Sequence changes in a minibinder against bS18 alanine N-acetyltransferase

The target is [ribosomal protein bS18]-alanine N-acetyltransferase from Gammaproteobacteria.

Target sequence: MHEFDVPVVIAIERAGYGFPWSEGIFRDCLRVGYICRVVDVEGTMAGYGIMSTGAGEAHILNVCMREQFRGRGLARRLMLHLLERARAAGMREAFLEVRPSNTIAGHLYATLGFEKVGMRRGYYQAAQGREDAAVLRLSLDCGPN

Starting binder sequence: MKFTKKELKEILKIFRKVEKKHPEAFKDYDESQFEKKMYAYLKEYGSKKKVMAHFRLDLEIINKPGFPYLDAF

Computed backbone of the complex, before any changes:
């Protein structure tokens, strides 16, 4: 992801979330040096992913696919790429948060080997009050070695 | 390179804001490892400025939580 990608990333973000990140957050992710990736399909941005690393931990902060590119395995391929970058950076674990009600995302994370290790009470906004976040963990030490 | 007391207090203030907002998520957090984690971040980011920027950004993201929209299939 480059600075010139940010306008398209923001358009996808606003279309995909009820409470989108600001443009400033995406630009700050680039400035701080987070792992920021875009998925390109024949010159069109299909989606993006943001991951932070530090202290042996990778945190997958945001992964979003444009609706027209869903159902094609692109989110899984992006996740596998991010996890490989985390291993290459020497991270031992990966973490993420997900709504329990987001069963499609939860299934994807389970097939990647993520397991629930906790909850963040009232973490997400919802139409009526708030929803808890499931905290999922993957060990990165279980690769080829 | 070391963190000053002021810098550690600022980072700890960020952790406490996140803890207060989501106390159940941090019940199992090992605070005894806090300073060790901060020096691990310093080794990886290469500057105290970047480490501080990381934690301020983490707090801003936590305060504006989106949910990932993934289409796996």
């Amino acid at each position: 992801m480059h600075e010139f990608d940010v306008p398209v990333v923001i358009a996808i973000e606003r279309a995909g979330y009820g409470f989108p990140w600001s443009e400033g957050i995406f630009r700050d992710c680039l400035r701080v040096g987070y792992i920021c990736r875009v998925v390109d399909v024949e010159g069109t941005m299909a989606g993006y992913g943001i991951m932070s690393t530090g202290a042996g931990e990778a945190h997958i902060l945001n992964v979003c696919m444009r609706e027209q590119f869903r159902g094609r395995g692109l989110a899984r391929r992006l996740m596998l790429h991010l996890l490989e970058r985390a291993r290459a950076a020497g991270m031992r674990e990966a973490f993420l948060e997900v709504r329990p009600s987001n069963t499609i995302a939860g299934h994807l994370y389970a097939t990647l080997g993520f397991e629930k290790v906790g909850m963040r009470r009232g973490y997400y906004q919802a139409a009526q009050g708030r929803e808890d976040a499931a905290v999922l963990r993957l060990s990165l030490d279980c690769g080829p070695n | 390179m070391k963190f000053t007391k002021k810098e550690l207090k600022e980072i700890l203030k960020i952790f406490r804001k996140v803890e207060k907002k989501h106390p159940e998520a941090f019940k199992d957090y090992d605070e005894s490892q806090f300073e060790k984690k901060m020096y691990a971040y310093l080794k990886e980011y290469g500057s105290k400025k970047k480490v501080m920027a990381h934690f301020r950004l983490d707090l801003e993201i936590i305060n504006k939580p989106g949910f990932p929209y993934l289409d796996a299939f």

All structures and outcomes here are predictions from a structural model, and none has been verified by measurement.

1. A to I at position 53 with D to E at position 58 is predicted to bind about the same as the parent sequence (the best design so far, here the starting binder). I53 spreads over target D28, R31 and V32, while E58 finds no steady partner. The binder shifts and sheds other contacts, perhaps cancelling the gain.

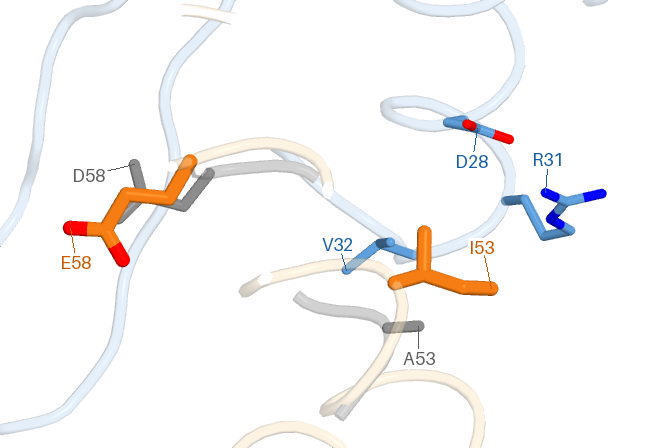
A to I at position 53 and D to E at position 58, with old side chains gray, new ones orange, and target D28, R31 and V32 blue. The close-ups each come from a single predicted structure, whose polar contacts are dashed; the discussion ignores those that don't recur across predictions.

2. The variant with I to W at position 61 and A to Y at position 72 is expected to engage far less strongly than the parent sequence. I61 rests against target W21 and I25, and A72 against target L108. Large rings may not fit there, but the variant has no reliable structure to check.

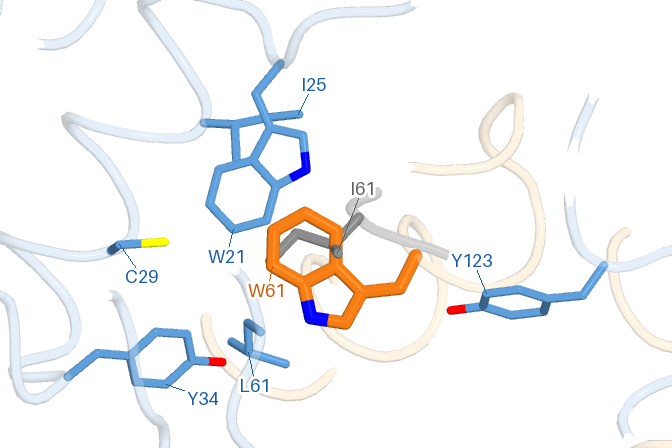
I to W at position 61, with target W21, I25 and Y34.

3. If you change E to Q at position 44 and L to F at position 57, predicted binding drops sharply, leaving no trustworthy placement. In the parent sequence, E44 hydrogen-bonds to the backbone of target G54, and L57 nestles among target I25, D28, C29 and Y34. Either lost charge or crowding could be responsible.

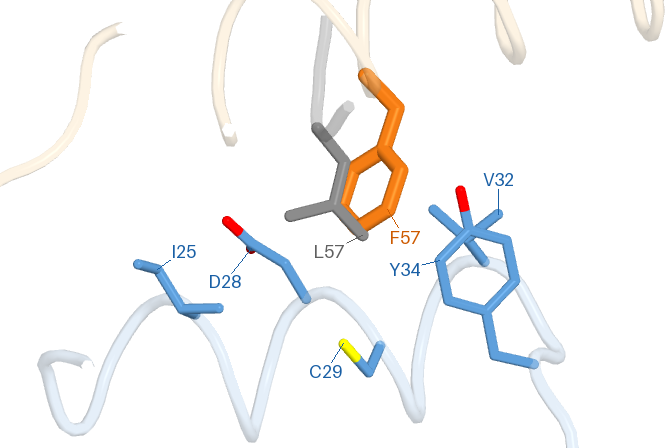
L to F at position 57, with target I25, D28, C29 and Y34.

4. Modeled here are H to E at position 22 and P to F at position 68, which appear to leave binding about level. Both loop residues trade partners: position 22 moves from target Y123 to R120, and position 68 swaps a backbone hydrogen bond to target N102 for packing against Y124.

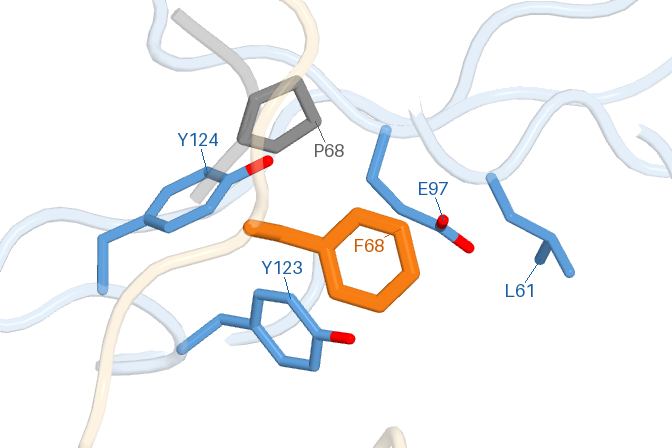
P to F at position 68, with target Y123 and Y124.

5. With E to K at position 44 and D to N at position 71 in place, predicted engagement is far worse. Two acids are gone that hydrogen-bond to the target backbone in the parent sequence, at G54 and G71 respectively. Their charge may matter, though the complex is too uncertain to interpret.

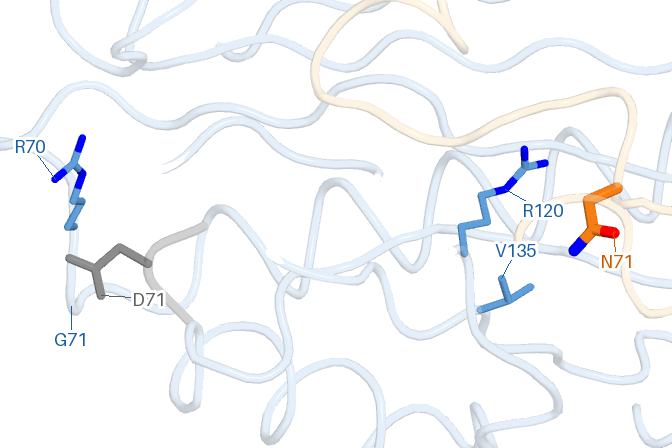
D to N at position 71, with target R70 and G71.

6. So, H to W at position 22 with Y to H at position 41, versus the parent sequence: predicted binding is about equal. W22 lies against target R130 instead of Y123, and H41 keeps target G54 but releases A55. The starting binder remains the parent sequence.

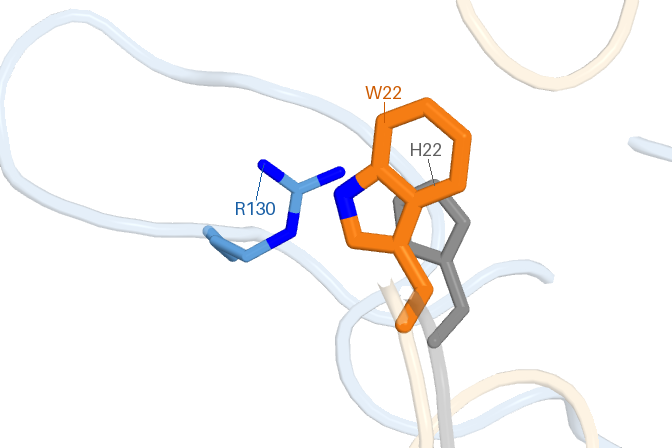
H to W at position 22, with target R130.

7. The variant with E to V at position 24 and K to W at position 50 is computed to engage about as strongly as the parent sequence. V24 meets target R120 and W50 covers target R31 and V32, where the old residues contribute little. The extra contact brings no evident benefit, and neither change is kept.

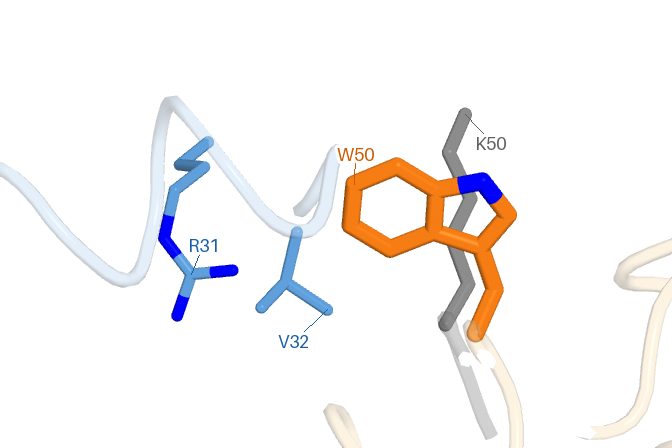
K to W at position 50, with target R31 and V32.

8. Change K to E at position 64 and L to A at position 70, and predicted binding goes up. Where K64 only grazes target W21, E64 lies against W21 and I25 and hydrogen-bonds to the side chain and backbone of target S22. A70 keeps target Y109 but gives up V63 and A105 as the binder shifts. Either loop change could be helping, and this variant becomes the parent sequence.

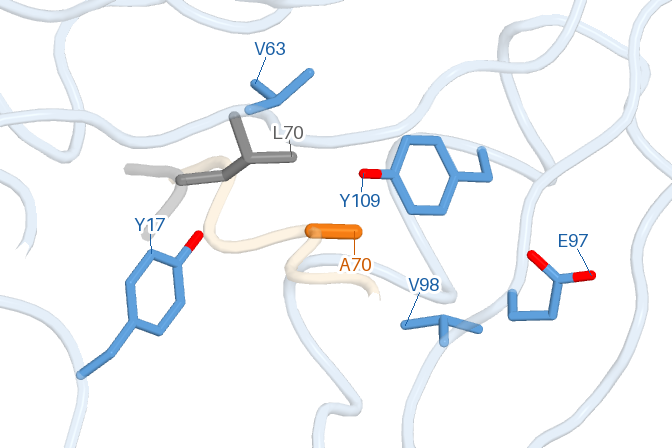
L to A at position 70, with target V63, E97 and Y109.

9. Here we model L to P at position 57 and A to I at position 72, which appear to impair binding severely, with no dependable structure. A72 only brushes target V63, whereas L57 sits among target D28, C29, V32 and Y34. Proline is the likelier culprit, since it would remove that packing and disturb the binder's third helix.

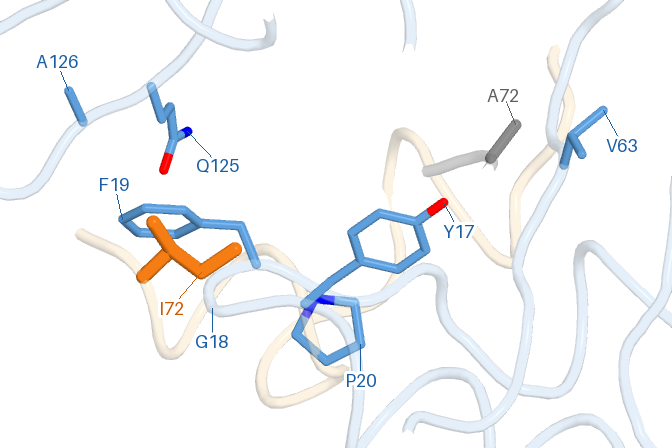
A to I at position 72, with target Y17, F19 and V63.

10. With Y to I at position 69 and F to Y at position 73, the target is predicted to be better engaged. Y69 contacts target E13, Y17, F19 and W21. I69 instead settles against target Y17, R99 and Y124, pairing its backbone with L61 as well as V63. Y73 firms up glancing contacts with target R70 and I104. The tail seems better seated, and both changes carry forward.

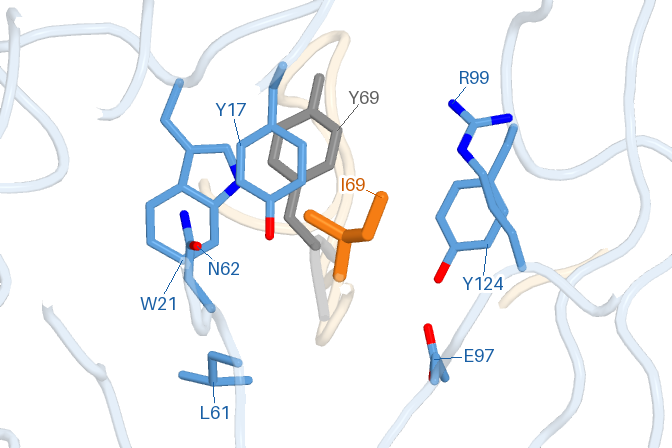
Y to I at position 69, with target Y17, L61, R99 and Y124.

11. Set against the parent sequence, A to V at position 70 with Y to D at position 73 is predicted to bind more weakly. A70 now fits against target V63, L96 and Y109, with backbone hydrogen bonds to E97 and Y109. V70 loses all of this, and D73 loses the ring's packing, suggesting a dislodged tail.

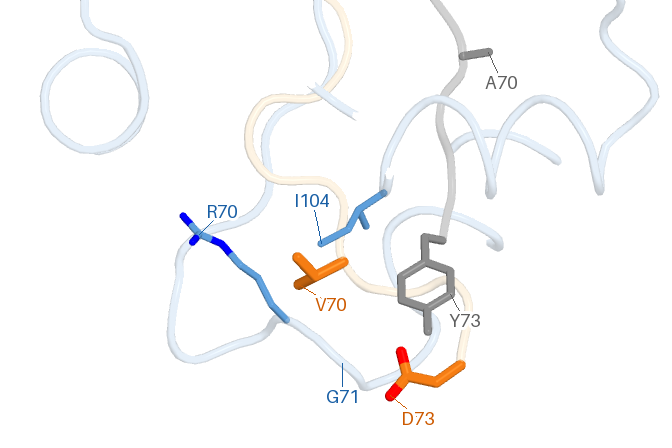
A to V at position 70 and Y to D at position 73, with target R70, G71 and I104.

12. The variant with D to T at position 58 and P to R at position 68 is expected to engage less strongly. R68 gains a salt bridge to target E13, but T58 loses aspartate's hydrogen bonds to target Y34, and binder K37 parts from target E57. The losses apparently outweigh the new ion pair.

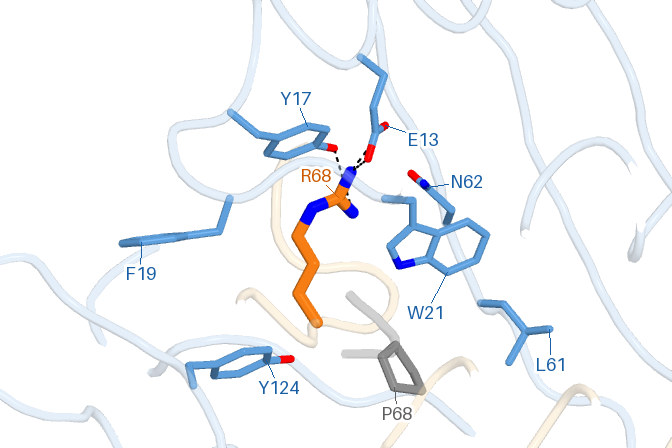
P to R at position 68, with target E13, Y17 and Y124.

13. If you change H to Q at position 54 and F to G at position 67, predicted binding rises. Q54 holds on to target Y34 and adds a hydrogen bond to the backbone of target T53. G67 gives up packing against target Y123 and Y124 but keeps its backbone bond to W21. Glycine may let the loop relax, as binder P65 and P68 now reach target Q125 and Y123, respectively. Both changes enter the parent sequence.

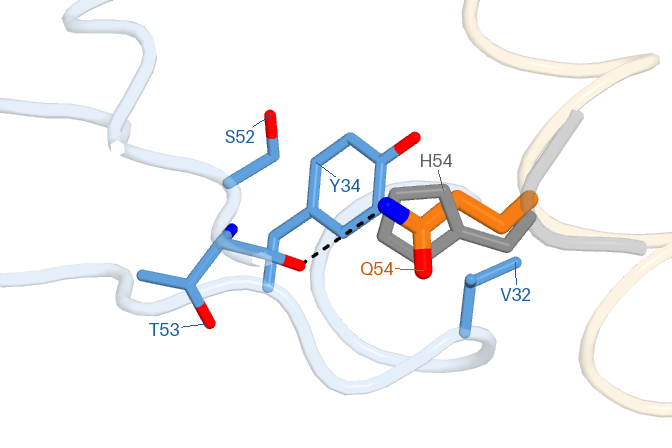
H to Q at position 54, with target Y34 and T53.

14. In this model, E to K at position 44 and D to E at position 58 appear to weaken binding greatly. Their respective hydrogen bonds to target A55 and Y34 disappear, as does binder K37's salt bridge. Every variant replacing E44 has fared badly, though always with a second change. E58 is tolerated in variant 1, but there D58 has no hydrogen bond to lose.

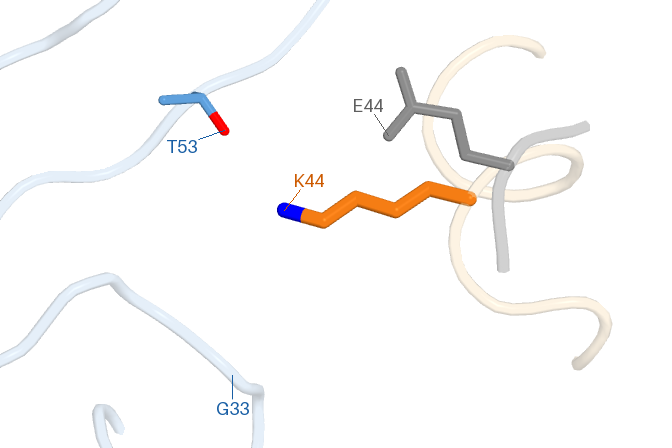
E to K at position 44, with target G33 and T53.

15. With Q to A at position 54 and A to D at position 70 in place, computed engagement is far worse. A54 retains only a backbone bond to target Y34. D70 leaves the site formed by target V63, L96 and Y109 for V98, plausibly because burying a carboxylate among those side chains is costly.

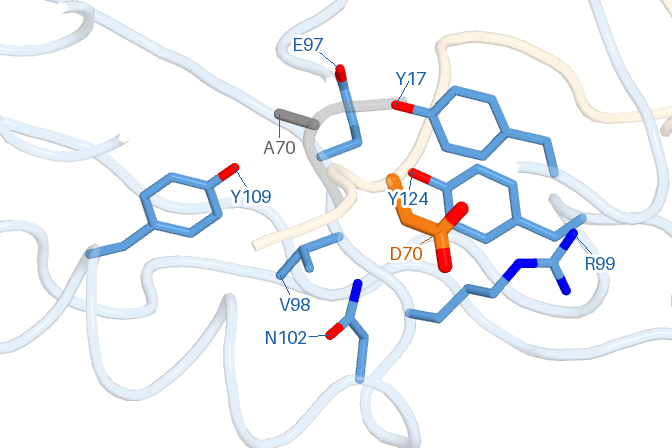
A to D at position 70, with target E97, V98 and Y109.

16. So, P to Y at position 65 with I to W at position 69, versus the parent sequence: predicted binding is weaker. Y65 takes up target W21, S22 and I25, seemingly at the expense of binder E64. W69 loses target R99 and moves a backbone pairing from target V63 to N62, which may seat the tail less well.

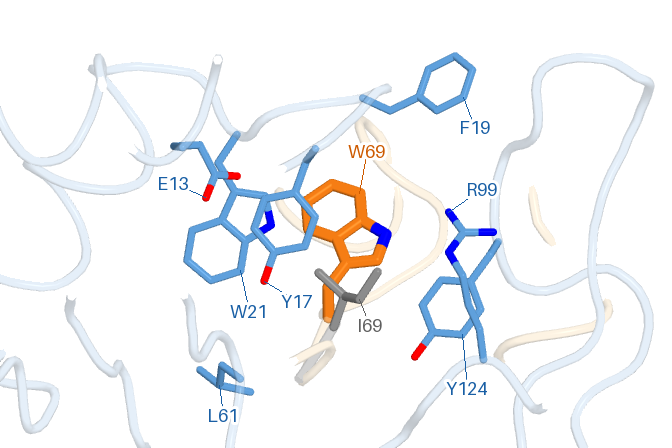
I to W at position 69, with target Y17, F19, W21 and R99.

17. The variant with Q to M at position 54 and A to L at position 70 is predicted to engage less strongly. M54 loses the hydrogen bond to target T53. L70 reaches more of the target, including I60 and N62, but forfeits backbone pairing with target E97. Added bulk seems a poor exchange for these bonds.

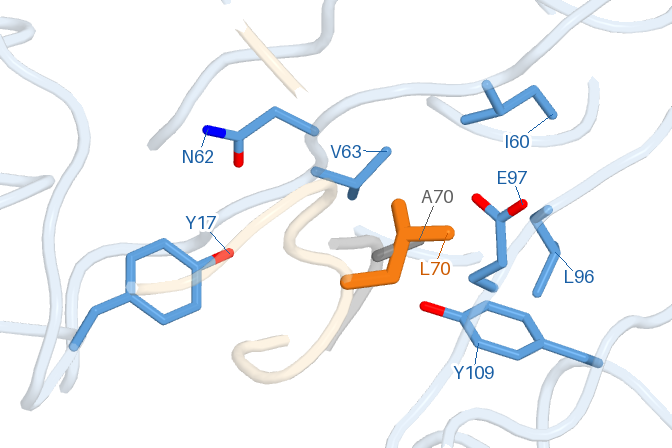
A to L at position 70, with target I60, N62, L96 and E97.

The best design is variant 13, predicted to bind far better than the start, with a confidently modeled interface. It carries H to Q at position 54, K to E at 64, F to G at 67, Y to I at 69, L to A at 70 and F to Y at 73.

Final binder sequence: MKFTKKELKEILKIFRKVEKKHPEAFKDYDESQFEKKMYAYLKEYGSKKKVMAQFRLDLEIINEPGGPIADAY

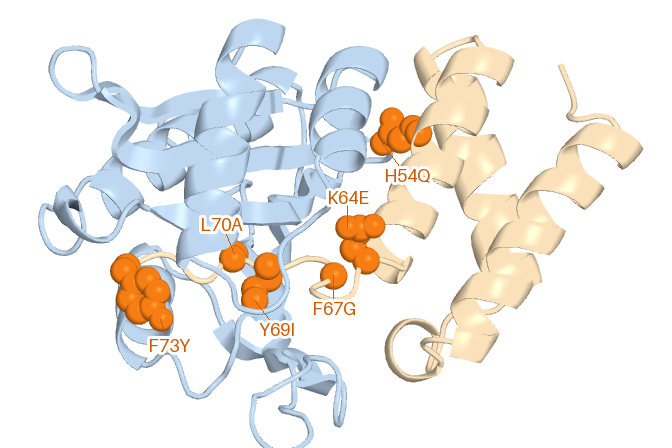
The final complex, with the target pale blue, the binder pale orange and side chains that differ from the start as orange spheres.

Because the changes come in pairs, single-position preferences are inferences. On the binder's third helix, the predictions favor aliphatic L57 and I61 against the target surface around W21, I25 and C29, with polar Q54 and D58 bonding to target T53 and Y34. On the second helix, they favor keeping E44 acidic, K37 opposite target E57, and Y41 and Y45 bonded to the target backbone.

In the binder's tail, they favor a hydrogen-bond acceptor at 64 for target S22, glycine at 67, isoleucine at 69 and alanine at 70, a combination that lets the backbone pair with target L61, V63 and E97. Binder D71 adds a salt bridge to target R99, and Y73 lays a ring against target R70 and I104. The predictions argue against proline at 57, aromatics at 57, 61 or 69, larger or charged residues at 70, and extra packing bought at the cost of the tail's backbone hydrogen bonds.